# Substitutions in a minibinder against a Legionella response regulator

The target is a response regulator from Legionella longbeachae, or possibly one domain of it.

Target sequence: MSLQFDRKNRNSTEENIVLSKNTSFAELRILIVDDNPDIIDSLSMLLRCWDVKVQAFNNGTSALTALDEFYPHIVLLDMGIPDIDGCNVAEKIRQNLQYASIKLVALTGWNQETDRVKSKASGFNEHLAKPVDISDLCKLLNKLIIE

Starting binder sequence: SIFERMVEEAEEGLAAGPSANAIGLVFKQFEKLMELEVEDPEERRYVEKLKRKIRRVWEMAEERAAAEAANQ

Here is the predicted structure of the unmutated complex.
């Protein structure tokens, strides 16, 4: 797929990301939950390039146990985790008022519209389609930090 | 830029770290960059230098992936 750029477009999101030298999220803590180790490794590499503190787990139970010590600002949570449904993990987090400030982001596959309806009902704040695009991730992090 | 840091992380990963597949997912982020046309001459020079480094590291990643497959 090739992107269409106006020949005079100087402010595209991709151009701004490439030319910025000082993008950093150094105070941000993000928890990743996904059973695919390649997704964990690639997302961790991307986030660490922005100085994000990252922890990753391949199942929902381990992730829930870690919340008290790590206390993430944002959880990136795969909808298709095999041990506990991602929506159930989100519901468990929302049932505990201690974690009310945590922003939940659903990592979704091909059927994003159906996943959005289910995820909103379970307490997710936002969604990212897999495979994760770095410009979409950057925009999302900036949005969530402000909120 | 974030892409410079991503290229450096991928280059280090080729030595000892994540699988070739995980590195490939990081390189997928460069697809839009490789299509990018920058009008300003100074910014264009920077972007083209970055694209050349990406191609070189990507070729190394492909060689590693082929070597891994041959040893399977």
């Amino acid at each position: 797929m090739s992107l269409q750029f106006d020949r005079k477009n100087r402010n595209s999101t991709e151009e701004n990301i490439v030319l910025s030298k000082n993008t950093s999220f150094a105070e941000l803590r993000i928890l990743i939950v996904d059973d695919n180790p390649d997704i964990i490794d690639s997302l961790s590499m991307l986030l660490r390039c922005w100085d994000v503190k990252v922890q990753a787990f391949n199942n929902g139970t381990s992730a829930l146990t870690a919340l008290d010590e790590f206390y993430p600002h944002i959880v990136l949570l795969d909808m298709g985790i095999p041990d506990i449904d991602g929506c159930n993990v989100a519901e468990k987090i929302r049932q505990n008022l201690q974690y009310a400030s945590i922003k939940l982001v659903a990592l979704t596959g091909w059927n994003q519209e159906t996943d959005r309806v289910k995820s909103k009902a379970s307490g997710f704040n936002e969604h990212l389609a897999k495979p994760v695009d770095i410009s979409d991730l950057c925009k999302l992090l900036n949005k969530l930090i402000i909120e | 830029s974030i892409f410079e840091r991503m290229v450096e992380e991928a280059e280090e990963g080729l030595a000892a770290g994540p699988s070739a597949n995980a590195i490939g997912l990081v390189f997928k982020q460069f697809e839009k960059l490789m299509e990018l046309e920058v009008e300003d001459p100074e910014e264009r020079r920077y972007v083209e230098k970055l694209k050349r480094k990406i191609r070189r590291v990507w070729e190394m990643a492909e060689e590693r992936a082929a070597a891994e497959a041959a040893n399977q």

Every structure and outcome here is a computed prediction, not a measurement.

## Asn21Leu and Val26Ala

In the binder's second helix, Asn21 hydrogen bonds to target Asp38, and Val26 rests against target Ser42 and Met45. Would you expect Asn21Leu with Val26Ala to help this binder engage the target?

Result: No, the pair is predicted to hinder engagement greatly, leaving no reliable pose. Leucine's side chain cannot hydrogen bond and alanine fills less space, so either could be responsible.

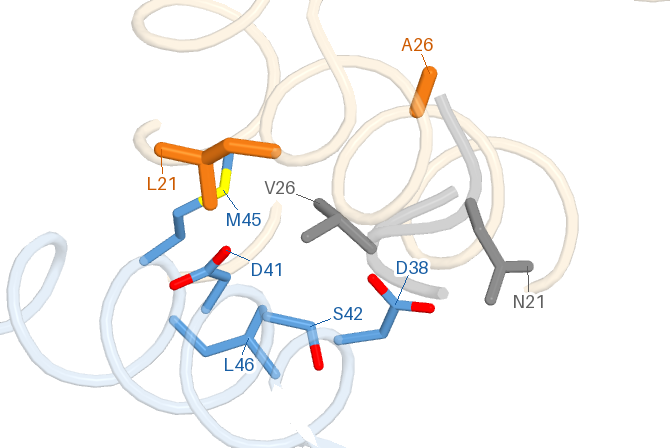
Asn21Leu and Val26Ala, overlaid on the earlier pose near target Asp38, Ser42 and Met45, with old side chains gray, new ones orange and target residues blue. The close-ups each come from a single predicted structure, whose polar contacts are dashed; the text counts only contacts that most of the models share.

## Arg44Tyr

Arg44, in the binder's third helix, has no consistent contact with the target. How does Arg44Tyr look for binding?

Result: Very poor; predicted binding deteriorates sharply and the binder's placement becomes uncertain. The contacts do not explain this, though an effect on the binder's own fold is possible.

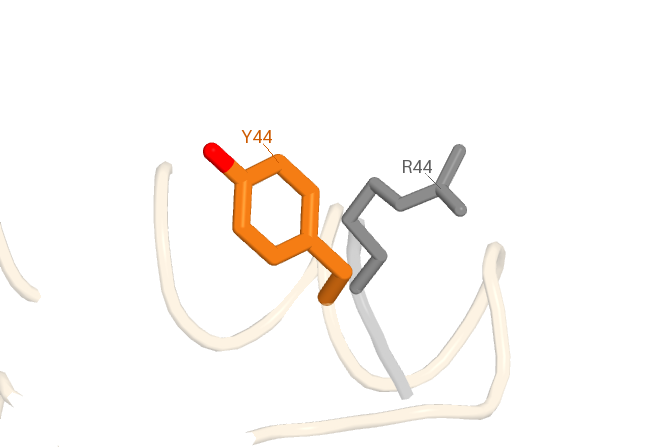
Arg44Tyr, overlaid on the earlier pose, with no target residue near enough to draw.

## Gln29Leu

Gln29, in the binder's second helix, lies against target Leu46, Asp133 and Ile134 and hydrogen bonds to the backbone of Val132 and Ile134. Does the Gln29Leu variant lose or gain affinity relative to the running best, still the starting design?

Result: It loses a great deal of predicted affinity, and no dependable complex emerges. Leucine has similar bulk but lacks the amide, which suggests that the backbone hydrogen bonds matter.

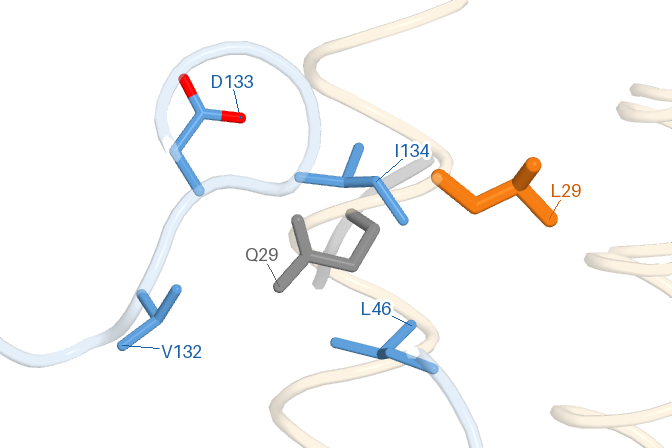
Gln29Leu, overlaid on the earlier pose beside target Leu46, Val132, Asp133 and Ile134.

## Ala10Gly

Ala10, in the binder's first helix, only grazes target Met45. Does the Ala10Gly substitution tend to improve or spoil binding?

Result: It tends to spoil predicted binding, plainly though less severely than the earlier variants, and the pose is uncertain. With so little contact to lose, glycine's tendency to loosen helices is a plausible cause.

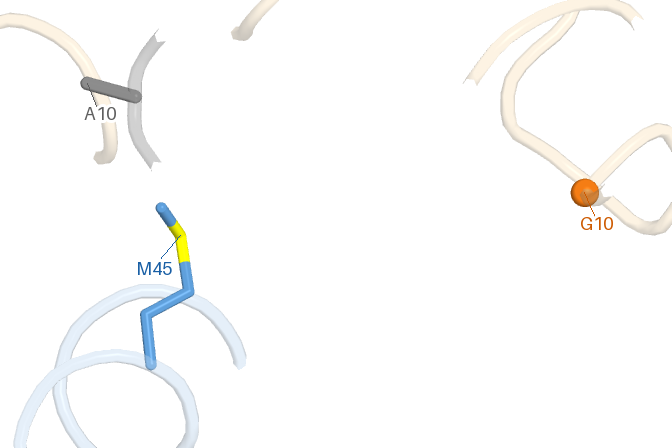
Ala10Gly, overlaid on the earlier pose beside target Met45.

## Arg5Asp

Arg5, in the binder's first helix, lies against target Cys49, hydrogen bonds to its backbone and forms a salt bridge with target Asp51. Would you expect Arg5Asp to help engagement?

Result: No, it should hinder engagement badly, and the prediction settles on no pose. Aspartate is probably too short to replace these contacts, and its charge would repel Asp51.

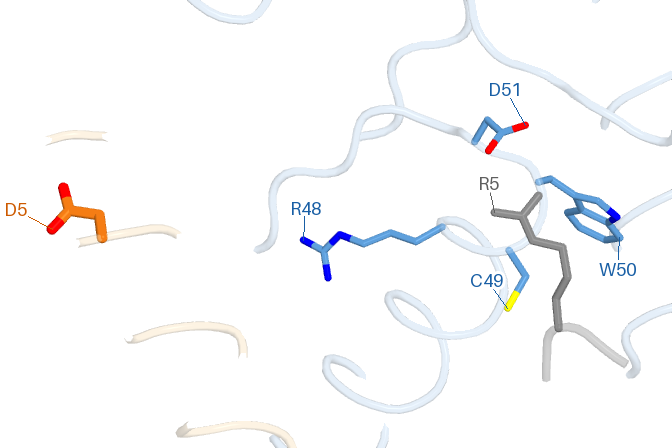
Arg5Asp, overlaid on the earlier pose near target Arg48, Cys49, Trp50 and Asp51.

## Phe3Asn and Lys32Glu

Phe3, in the binder's first helix, touches target Val18, while Lys32, in the second, forms salt bridges with target Glu14 and Asp133. How does Phe3Asn with Lys32Glu look for binding?

Result: Poor; modelled binding falls steeply, with no trustworthy placement. Losing a hydrophobic ring and putting a negative charge near acidic residues could each hurt, and this variant cannot separate them.

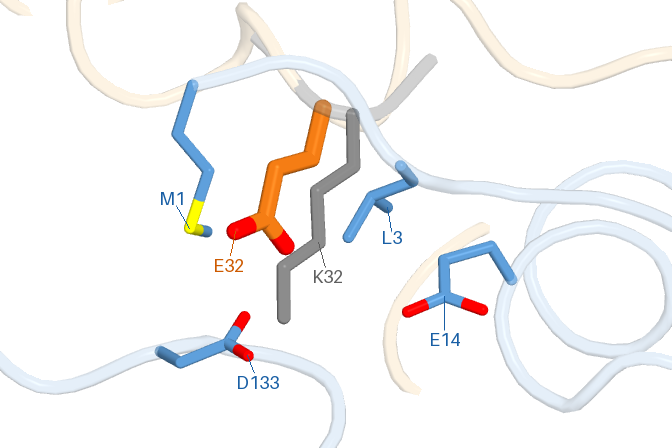
Lys32Glu, overlaid on the earlier pose near target Glu14 and Asp133.

## Leu25Arg and Leu36Val

In the binder's second helix, Leu25 sits against target Asp38 and Ser42, and Leu36 against target Phe5 and Glu15. Does combining Leu25Arg and Leu36Val lose or gain affinity relative to the running best?

Result: The variant loses much of its predicted affinity and has no convincing pose. Arginine may crowd the interface despite the nearby acid, or valine, shorter and less suited to helices, may be the problem.

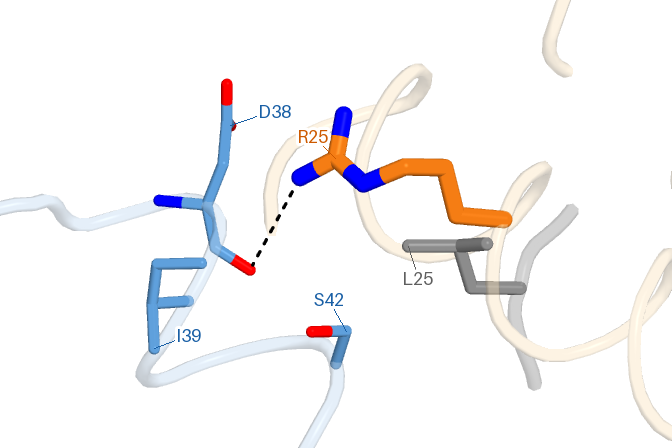
Leu25Arg beside target Asp38, Ile39 and Ser42.

## Pro18Gly and Val26Arg

Pro18, in the loop between the binder's first two helices, touches target Asp41 and Met45, and binder Val26 meets target Ser42 and Met45. Do Pro18Gly and Val26Arg together tend to improve or spoil binding?

Result: They are predicted to spoil it severely, leaving the complex poorly defined. Glycine may slacken the loop, and arginine may not fit valine's compact site; neither can be blamed alone.

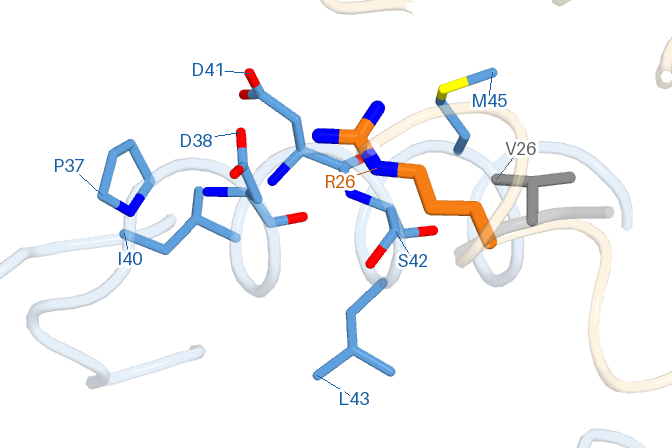
Val26Arg, overlaid on the earlier pose near target Asp38, Asp41, Ser42 and Met45.

## Glu9Asp and Val26Gln

Glu9, in the binder's first helix, reaches target Cys49, while binder Val26 covers target Ser42 and Met45. Would you expect Glu9Asp with Val26Gln to help engagement?

Result: No, predicted engagement is far weaker, with no firm pose. Aspartate's shorter reach could contribute, as could a longer, polar side chain beside Met45.

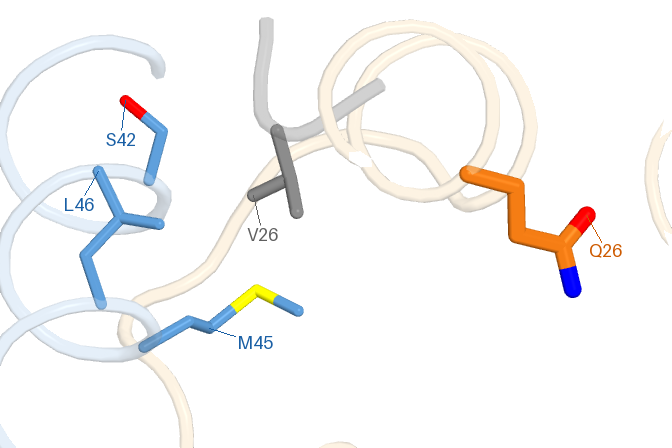
Val26Gln, overlaid on the earlier pose beside target Ser42, Met45 and Leu46.

## Val26Thr

Here binder Val26, against target Ser42 and Met45, is the only residue changed. How does Val26Thr look for binding?

Result: Poor; computed binding drops sharply and the placement is unreliable. Threonine keeps valine's shape but trades a methyl for a hydroxyl, so the site seems to need a nonpolar group. Together with the alanine, arginine and glutamine variants, this is consistent with a snug hydrophobic fit.

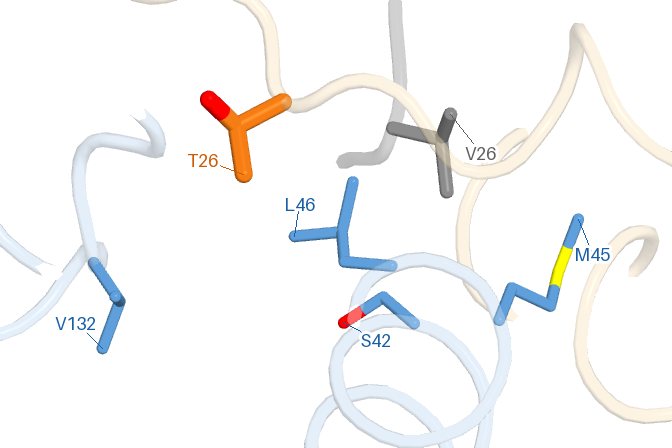
Val26Thr, overlaid on the earlier pose near target Ser42, Met45, Leu46 and Val132.

## Gln29Ala

Binder Gln29 touches target Leu46, Asp133 and Ile134 and bonds to the backbone of Val132 and Ile134. Does the Gln29Ala variant lose or gain affinity relative to the running best?

Result: It loses predicted affinity heavily and cannot be placed with confidence. Alanine gives up both bulk and amide; since leucine also fared badly, the amide is the likely common factor.

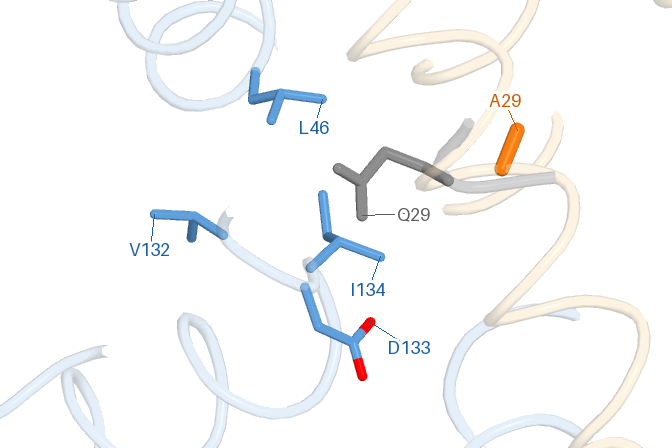
Gln29Ala, overlaid on the earlier pose beside target Leu46, Val132, Asp133 and Ile134.

## Asn21Asp

Binder Asn21 lies against target Asp38 and hydrogen bonds to it. Does the Asn21Asp substitution tend to improve or spoil binding?

Result: It improves predicted binding greatly, and this variant becomes the running best. The local contacts do not explain why, since the hydrogen bond is gone and Asp21 sits near the like charge of Asp38. The pose shifts, however, and binder Glu9 now touches target Met45 and Arg48 and forms a salt bridge with Arg48. The benefit may come from this repositioning.

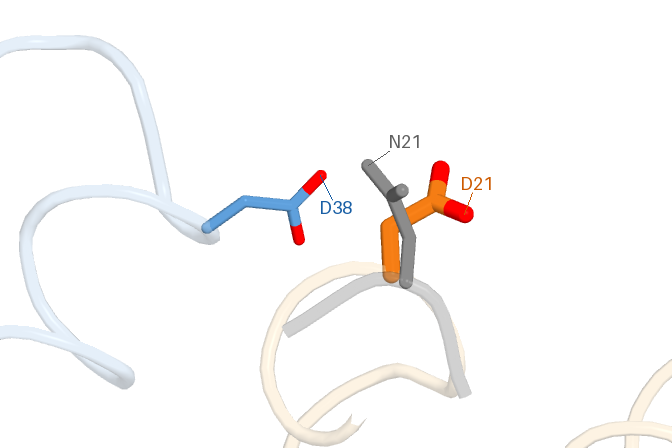
Asn21Asp beside target Asp38.

## Glu9Gln and Pro18Asn

Binder Glu9 now lies along target Met45, Arg48 and Cys49, pairing with Arg48's charge, and binder Pro18 touches target Asp41 and Met45. Would you expect Glu9Gln with Pro18Asn to help engagement?

Result: Yes, the pair should plainly help, and both join Asp21 in the running best. Gln9 keeps the same neighbors without the salt bridge, and Asn18 touches only Asp41. Elsewhere, binder Met6 gains contact with target Ile134, while binder Leu33 loses contact with target Ser20. Neither substitution can be credited alone, but the salt bridge appears dispensable; side-chain length may matter more than charge at position 9.

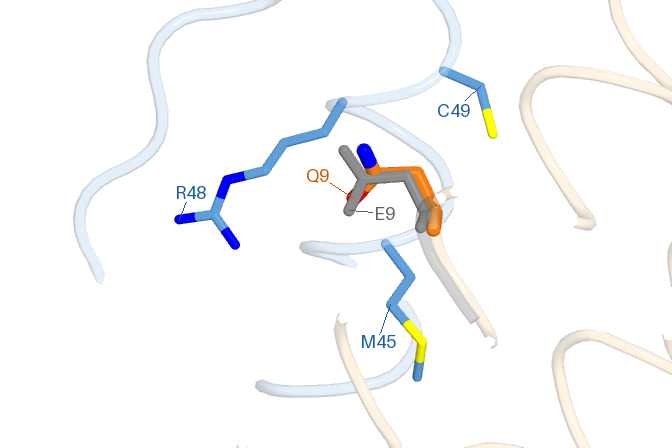
Glu9Gln beside target Met45, Arg48 and Cys49.

## Arg5Pro

In the running best, binder Arg5 touches target Cys49, hydrogen bonds to the backbone of Arg48 and Cys49, and pairs with Asp51. How does Arg5Pro look for binding?

Result: Very poor; predicted binding deteriorates greatly and no clear pose remains. Like aspartate, proline removes the long, positive side chain these contacts probably require, and it may also distort the first helix.

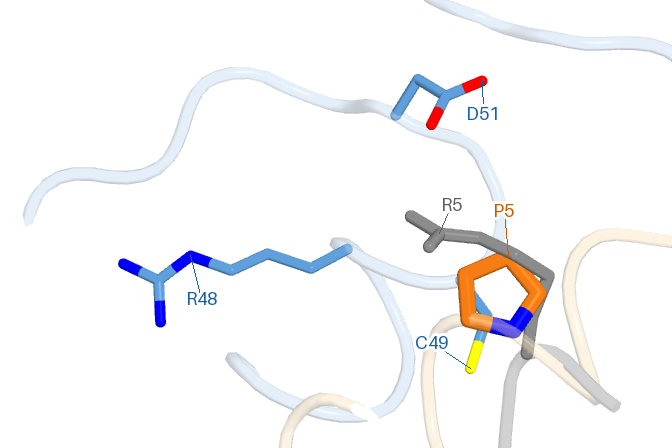
Arg5Pro, overlaid on the earlier pose near target Arg48, Cys49 and Asp51.

## Lys32Arg

Binder Lys32 now only brushes target Asp133. Does the Lys32Arg variant lose or gain affinity relative to the running best?

Result: There is no clear gain or loss in predicted affinity, so Lys32 stays. Arg32 lies against Asp133 and forms a salt bridge with it. An exposed ion pair may add little because water competes for both charges.

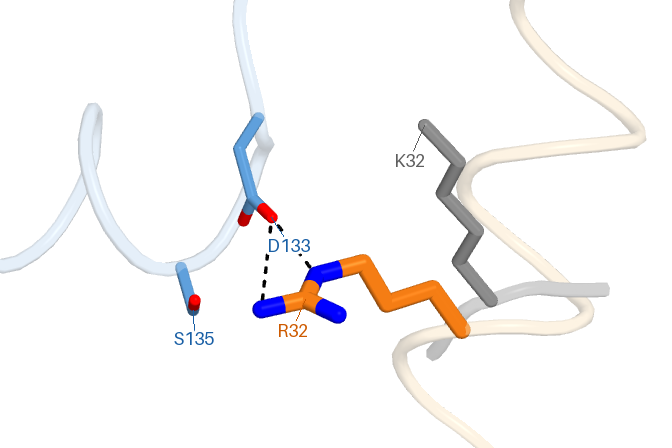
Lys32Arg beside target Asp133 and Ser135.

## Asp21Asn

Binder Asp21 sits close to the negative charge of target Asp38. Does Asp21Asn, which restores the starting residue, tend to improve or spoil binding?

Result: It seems to do neither in the prediction, and Asp21 is kept. Asn21 again touches Asp38 and hydrogen bonds to it. Binder Glu37 gains contact with target Leu19, while binder Leu33 loses contact with target Ile134. Aspartate's earlier advantage thus appears to depend on context, fading once Gln9 and Asn18 are present.

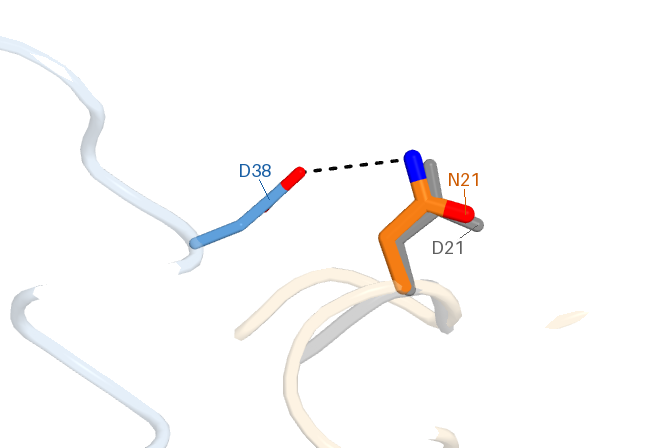
Asp21Asn beside target Asp38.

## Ser19Tyr and Gln29Ile

Ser19, in the binder's loop, hydrogen bonds to target Asp38. Binder Gln29 touches target Leu46, Asp133 and Ile134 and bonds to the Ile134 backbone. Would you expect Ser19Tyr with Gln29Ile to help engagement?

Result: No, the pair is predicted to hinder engagement greatly, and the binder's position becomes uncertain. Isoleucine lacks the amide, as leucine and alanine did, but tyrosine may also be too bulky to stand in for serine.

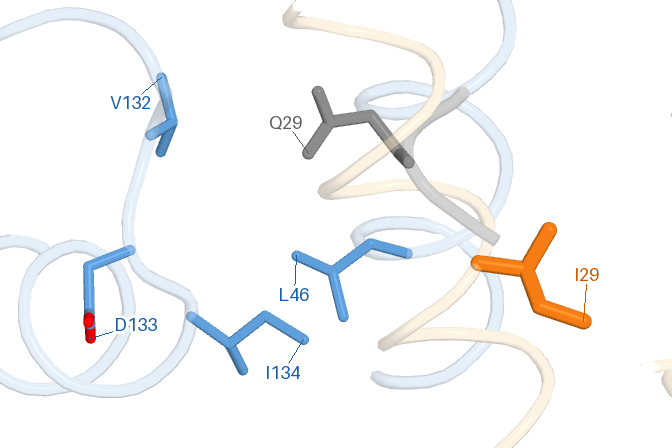
Gln29Ile beside target Leu46, Val132, Asp133 and Ile134.

## The overall best design

The best design carries Glu9Gln, Pro18Asn and Asn21Asp. It is predicted to bind far better than the starting design, with a confidently modelled interface.

Final binder sequence: SIFERMVEQAEEGLAAGNSADAIGLVFKQFEKLMELEVEDPEERRYVEKLKRKIRRVWEMAEERAAAEAANQ

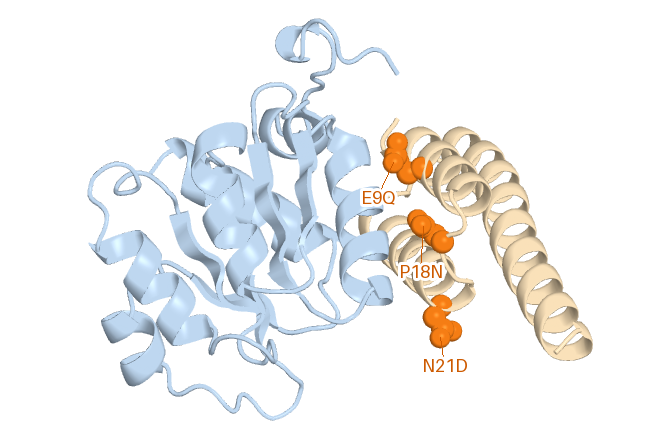
The final complex, with the target pale blue, the binder pale orange and side chains that differ from the start as orange spheres.

## What this target wants from a binder

The predictions favor two binder helices and their connecting loop covering the target helix from Asp38 to Trp50 and the neighboring patch at Asp133 and Ile134.

The clearest preferences are at three binder positions. Position 5 favors arginine, long and positive enough to reach target Asp51 and the backbone of Arg48 and Cys49. Position 26 favors valine, compact and nonpolar against target Ser42, Met45 and Leu46. Position 29 favors glutamine, whose amide bonds to the target backbone at Ile134.

Around these, the modelled interface uses hydrophobic binder residues: Ile2 and Met6 against target Cys49 and Ile134, Leu25 against Ser42, and Leu33 against Ile134. Binder Gln9 spans target Met45, Arg48 and Cys49, binder Asn18 meets target Asp41, and the small Ser19 and Ala22 meet target Asp38. None of these was varied alone, so their requirements are less certain. In the final design, binder position 21 accepts aspartate or asparagine, and position 32 lysine or arginine.

The predictions argue against aspartate or proline at binder position 5, glycine at 10, polar side chains at 26 and purely nonpolar ones at 29. They also disfavor tyrosine at 44, even though that position makes no consistent contact with the target.